Researcher: The target is a PucR family transcriptional regulator from Actinomadura, possibly a single domain: MEPGFRDALLATLETWLECEGSAARAADRLFCHRNTVLNRLRKIEQLTGRTLARPGDLVELVLALSALRLHGAADGAHAEGPPARNGDGRPSR

The starting minibinder is: MEEFEEILKEIENGGGKKISFKELVEEFKKHDVGLTDEEMDELAKEYEGEEVTPVEFGRIVANEVYKKSKDGKPNIKIIRKIVEVKLLIMLRLQ

Modeller: No binder here has been made or tested; all structures and outcomes are predictions.

Researcher: Binder Val55 grazes target Glu60 and Leu63, while binder Ile76 rests on Trp16, Leu17, Glu20 and Leu58. Could V55K+I76R boost affinity?

Modeller: No, it likely reduces binding. No reliable pose emerges, perhaps because both edits put charges beside hydrophobic target surface.

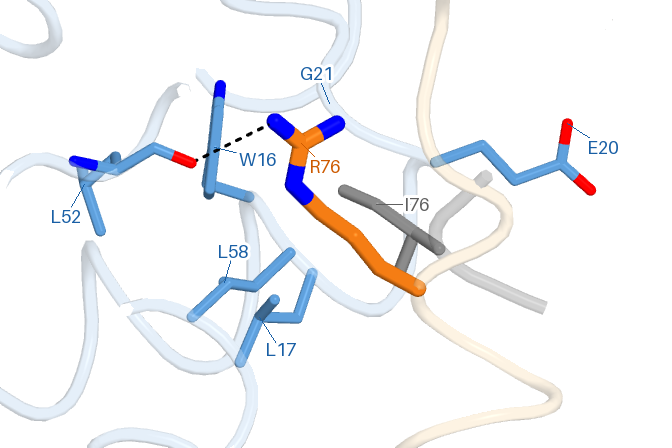
I76R beside target Trp16, Leu17 and Glu20, with the old side chain gray, the new orange and target residues blue. Dashes in these pictures mark polar contacts in a single prediction; some don't hold up in repeat predictions, and the text doesn't count them.

Researcher: Binder Leu8 nestles among target Thr48, Arg50, Glu60, Leu61 and Ala64; binder Asn63 skims Pro55 and Gly56. Does L8W+N63Y improve recognition?

Modeller: No, predicted recognition worsens. The pose is uncertain, but tryptophan may be too bulky for the leucine's niche.

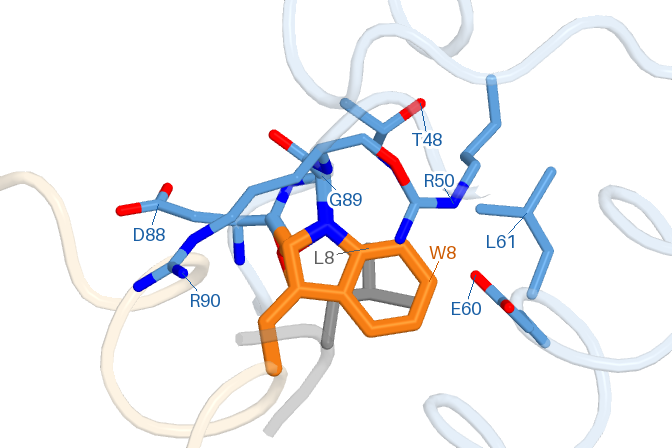
L8W with target Thr48, Arg50, Glu60 and Leu61.

Researcher: Binder Met1 touches target Arg6, Leu10 and Leu47; binder Phe4 sits among Leu10, Leu61, Ala64, Leu65 and Leu68. Does binding get worse or better with M1N+F4M?

Modeller: Worse, most likely, with no dependable pose. This leucine-rich patch probably prefers a rigid ring and a nonpolar neighbor.

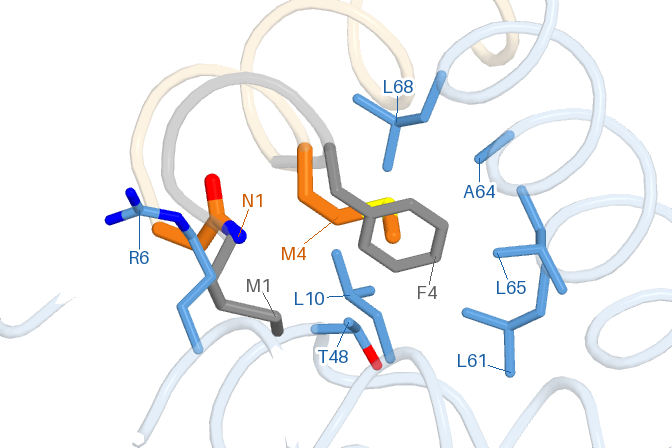
M1N+F4M with target Arg6, Leu10, Leu61 and Leu65.

Researcher: Binder Glu12 forms a salt bridge with target Arg50. Binder Arg59 forms one with Glu60 and touches Gly56. How does E12S+R59K fare against the incumbent, our best so far?

Modeller: It is predicted to fare better and becomes the incumbent. Ser12 hydrogen-bonds to target Arg50, while Lys59 keeps the bridge and adds target Val59. Binder Arg80 gains a hydrogen bond to target Leu17's backbone. Shorter polar side chains may fit more neatly here.

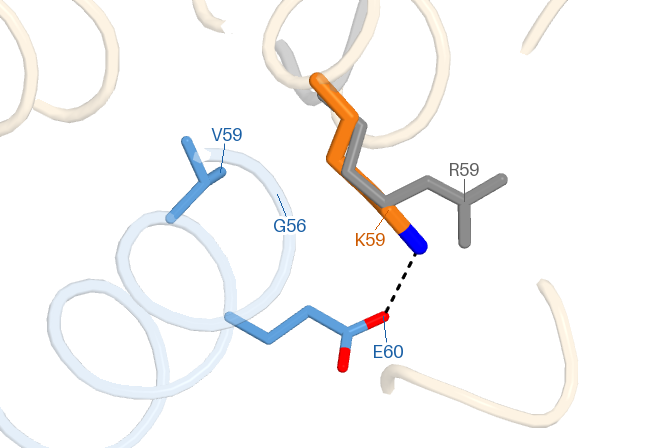
R59K with target Gly56, Val59 and Glu60.

Researcher: Binder Gly58, in helix 4, grazes target Val59; binder Leu87, in helix 5, meets Leu63. How does G58A+L87Y affect recognition?

Modeller: Predicted recognition improves, so both edits stay. The new residues keep those partners, and binder Val55 settles against target Leu63. Alanine may steady the helix, or tyrosine may cover more surface.

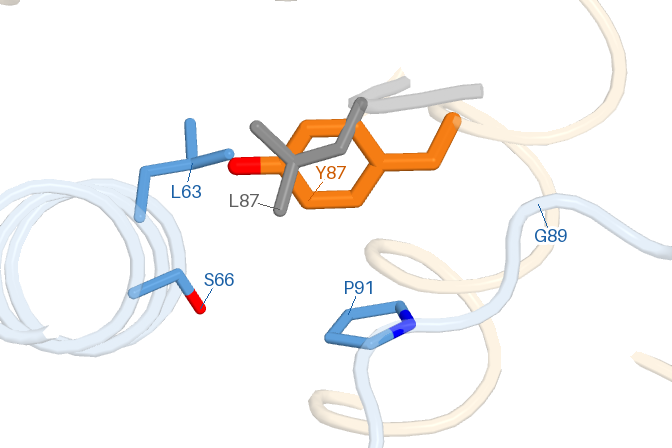
L87Y with target Leu63 and Ser66.

Researcher: In the incumbent, Ser12 hydrogen-bonds to target Arg50 and Glu60, and Lys59 pairs with Glu60. Is S12L+K59L stronger or weaker?

Modeller: Much weaker, by prediction, and without a credible pose. Leucines cannot make those polar bonds, which probably leaves the target's charges poorly satisfied.

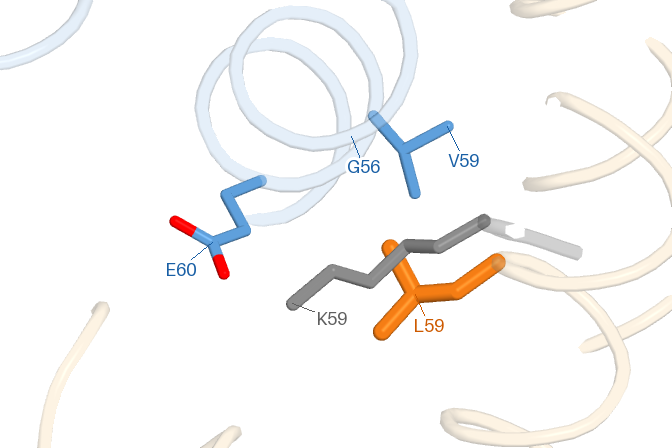
K59L with target Gly56, Val59 and Glu60.

Researcher: Binder Leu8 occupies its niche by target Thr48 and Leu61, and binder Ser12 bonds to Arg50 and Glu60. Could L8Y+S12T boost affinity?

Modeller: No, it likely reduces binding. Tyr8 loses target Thr48, and Thr12 touches Glu60 without either hydrogen bond. Binder Met1 and Glu3 also shed contacts, suggesting that extra bulk displaces helix 1.

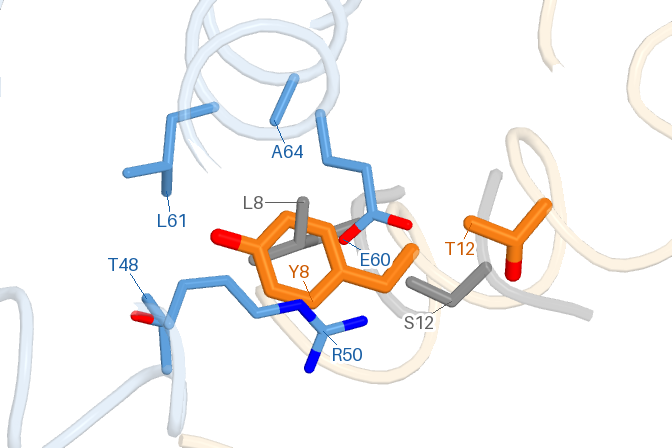
L8Y+S12T with target Thr48, Arg50, Glu60 and Leu61.

Researcher: Binder loop residue Pro74 lies against target Ala53, Pro55 and Leu58; binder Val83 against Val59, Val62 and Leu63. Does P74Y+V83W improve recognition?

Modeller: No, predicted recognition worsens. The pose shifts, with Tyr74 hydrogen-bonding to the target backbone at Pro55 and Val59, and Trp83 meeting Leu63, Ser66 and Ala67. Binder Glu3 loses its bond to target His71. The rings may be too large for the original arrangement.

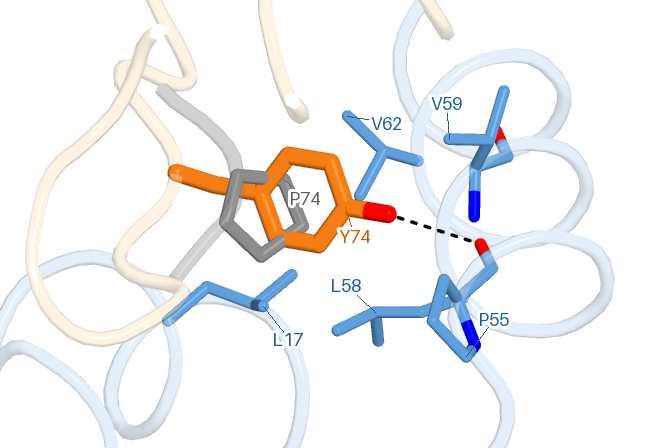
P74Y with target Pro55, Leu58 and Val59, the old binder overlaid on the new pose.

Researcher: Binder His31 has no steady contact, Tyr66 touches target Pro55, Pro74 covers Ala53, Pro55 and Leu58, and Ile76 sits by Trp16 and Leu17. Is H31Y+Y66Q+P74I+I76V worse or better?

Modeller: Better, most likely, and all four carry forward. Ile74 adds target Arg54, Val76 trades Leu58 for Gly21, and Gln66 keeps Pro55. Tyr31 still lacks a partner. Branched hydrophobic residues seem to suit this patch, though no edit is isolated.

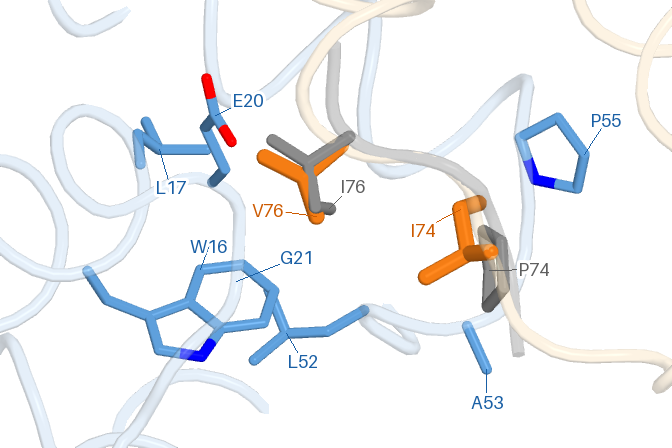
P74I+I76V with target Trp16, Leu17, Ala53 and Pro55.

Researcher: Binder Ile11 contacts target Glu60, Leu63 and Ala64, Ala58 grazes Val59, Lys59 pairs with Glu60, and Lys86 leans on Leu63. How does I11G+A58K+K59F+K86L fare?

Modeller: Far worse in the predictions, with no trustworthy pose. Glycine removes a packing side chain and phenylalanine cannot form the salt bridge; either could contribute.

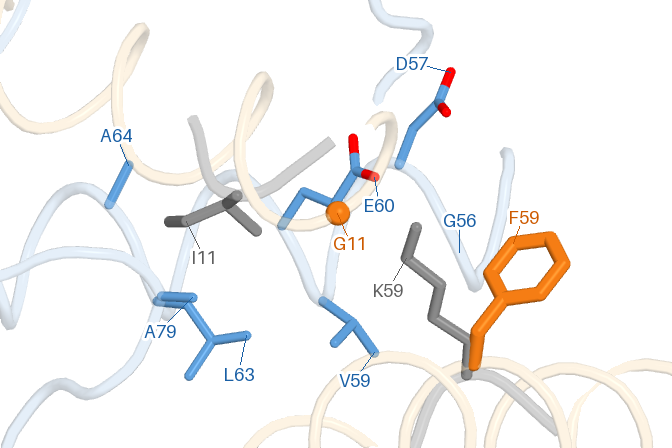
I11G+K59F with target Glu60, Leu63 and Ala64, the variant overlaid on the earlier pose.

Researcher: Binder Ile11 spans target Glu60, Leu63 and Ala64, while binder Val65 has no lasting contact. How does I11V+V65A affect recognition?

Modeller: Predicted recognition looks essentially the same, so the incumbent stays. Val11 loses target Ala64 but keeps the other two, apparently enough. Binder Glu3's bond to target His71 disappears at no evident cost.

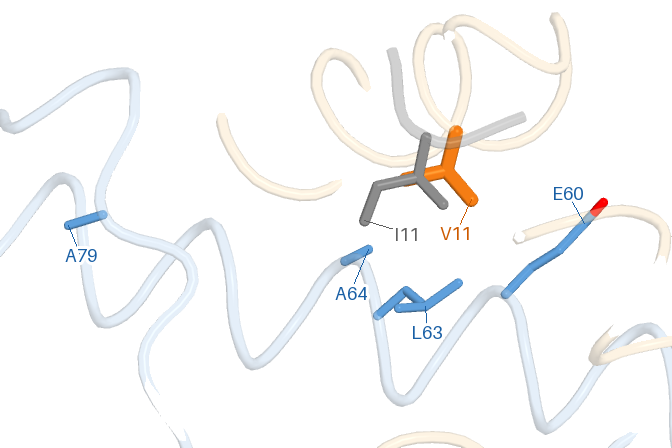
I11V with target Glu60, Leu63 and Ala64.

Researcher: Binder loop residue Gly15 has no steady partner. Binder Arg80 rests on target Leu17 and bonds to its backbone. Is G15L+R80Q stronger or weaker?

Modeller: Neither; it is expected to bind equivalently and is not kept. Leu15 finds no partner, and Gln80 touches target Leu17 without the hydrogen bond, which therefore seems dispensable.

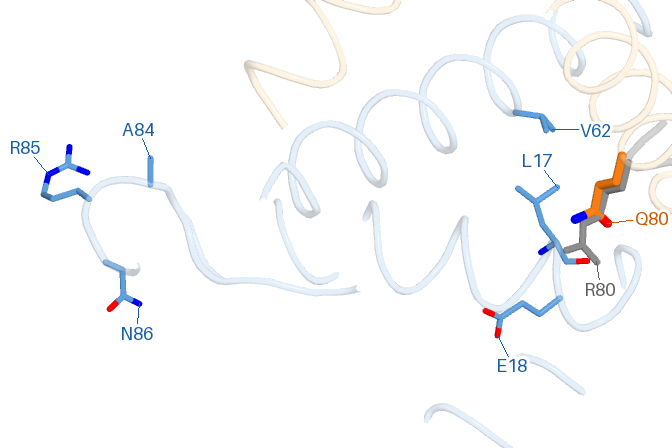
R80Q with target Leu17, Glu18 and Val62.

Researcher: Binder Glu3 touches target Leu68 and bonds to His71, Glu5 grazes Leu47, Arg80 bonds to Leu17, and Lys86 meets Leu63. Could E3L+E5T+R80Y+K86M boost affinity?

Modeller: No, it likely reduces binding sharply. Leu3 and Tyr80 keep their partners but lose the hydrogen bonds, while Thr5 and Met86 change little. Each bond has been lost before without evident harm, so the contacts hardly explain so large a drop.

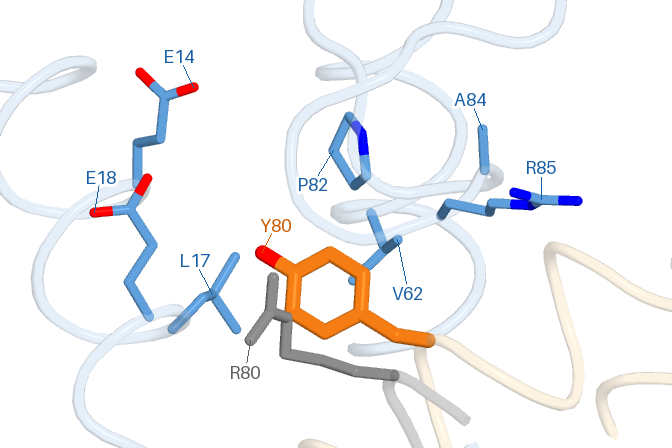
R80Y with target Leu17, Glu18 and Val62.

Researcher: Binder Ile79 covers target Pro55, Leu58 and Val59, Arg80 holds Leu17, Lys86 meets Leu63, and Tyr87 here only brushes Gly81. Does I79T+R80E+K86H+Y87L improve recognition?

Modeller: No, predicted recognition worsens. Thr79 loses target Pro55, Glu80 leaves Leu17 for Val62, and His86 and Leu87 touch Leu63. Threonine may cover the hydrophobic surface poorly, and glutamate may be unwelcome near target Glu18.

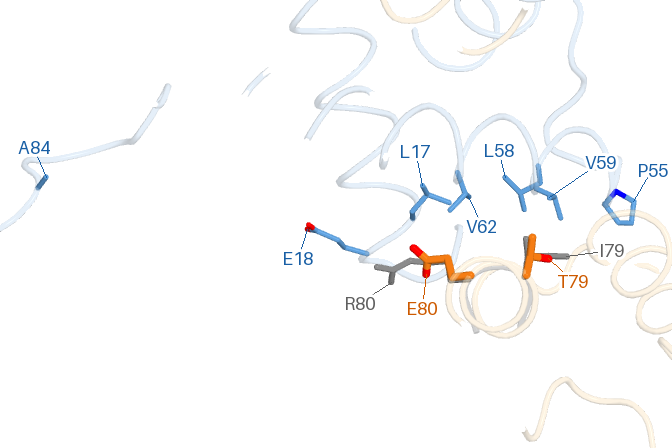
I79T+R80E with target Leu17, Glu18, Pro55 and Val59.

Researcher: Binder Glu3 contacts target Leu68 and His71, and binder Phe4 fills the leucine-rich patch. Is E3S+F4Y worse or better?

Modeller: Much worse, most likely. The pose shifts, Ser3 has no steady contact, and Tyr4 retains only target Leu10. Burying a hydroxyl among leucines is probably costly, though the serine may share the blame.

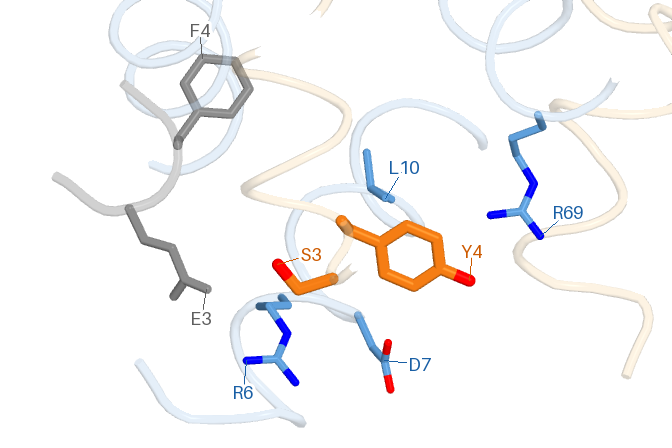
E3S+F4Y with target Arg6 and Leu10, the old binder overlaid on the new pose.

Researcher: Binder Leu88 and Ile89, in helix 5, make no steady target contact. How does L88K+I89V fare?

Modeller: It is predicted to fare better, and both edits stay. Neither new residue engages the target, but binder Tyr87 gains target Ser66. Any benefit is presumably indirect.

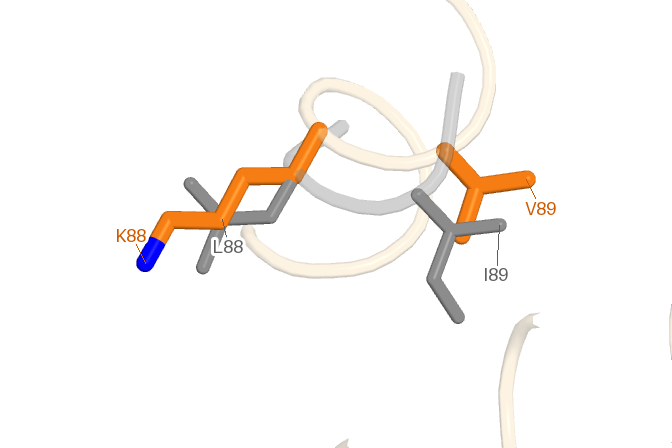
L88K+I89V, with no target residue close enough to draw.

Researcher: Which design is best overall?

Modeller: That last one, carrying E12S+H31Y+G58A+R59K+Y66Q+P74I+I76V+L87Y+L88K+I89V. It has a confident modelled interface and is predicted to bind far better than the start: MEEFEEILKEISNGGGKKISFKELVEEFKKYDVGLTDEEMDELAKEYEGEEVTPVEFAKIVANEVQKKSKDGKINVKIIRKIVEVKYKVMLRLQ

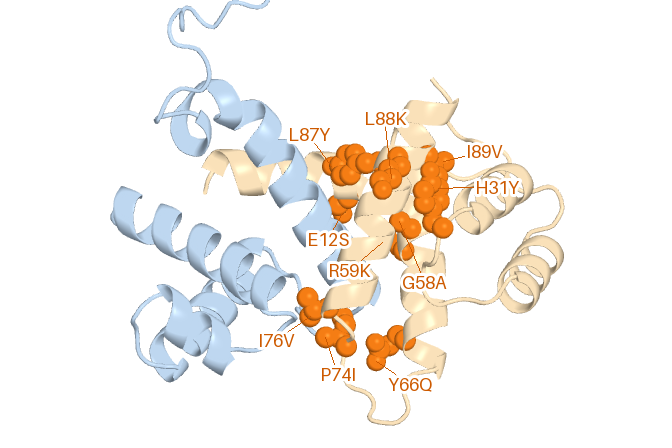
The final complex, target pale blue and binder pale orange, with side chains that differ from the start as orange spheres.

Researcher: What does this target want from a binder?

Modeller: The predictions favor close hydrophobic packing with polar partners for the target's charges, though every edit comes in a group, so individual preferences are inferred.

On binder helix 1, they favor Phe4 and Leu8 around target Leu61 and Ala64, Met1 beside Leu10, and isoleucine or valine at 11. Binder position 12 suits a small hydrogen-bonding serine near target Arg50, and position 59 a positive charge facing Glu60. Binder positions 74, 76, 79 and 83 suit branched hydrophobic residues along target Leu17 and Pro55 through Leu63. Binder Tyr87 lies on target Leu63 and Ser66, and binder position 80 accepts arginine or glutamine.

They argue against large rings at binder positions 8, 74 and 83, glycine at 11, polar groups at 4, 76 and 79, and hydrophobic replacements at 12 and 59.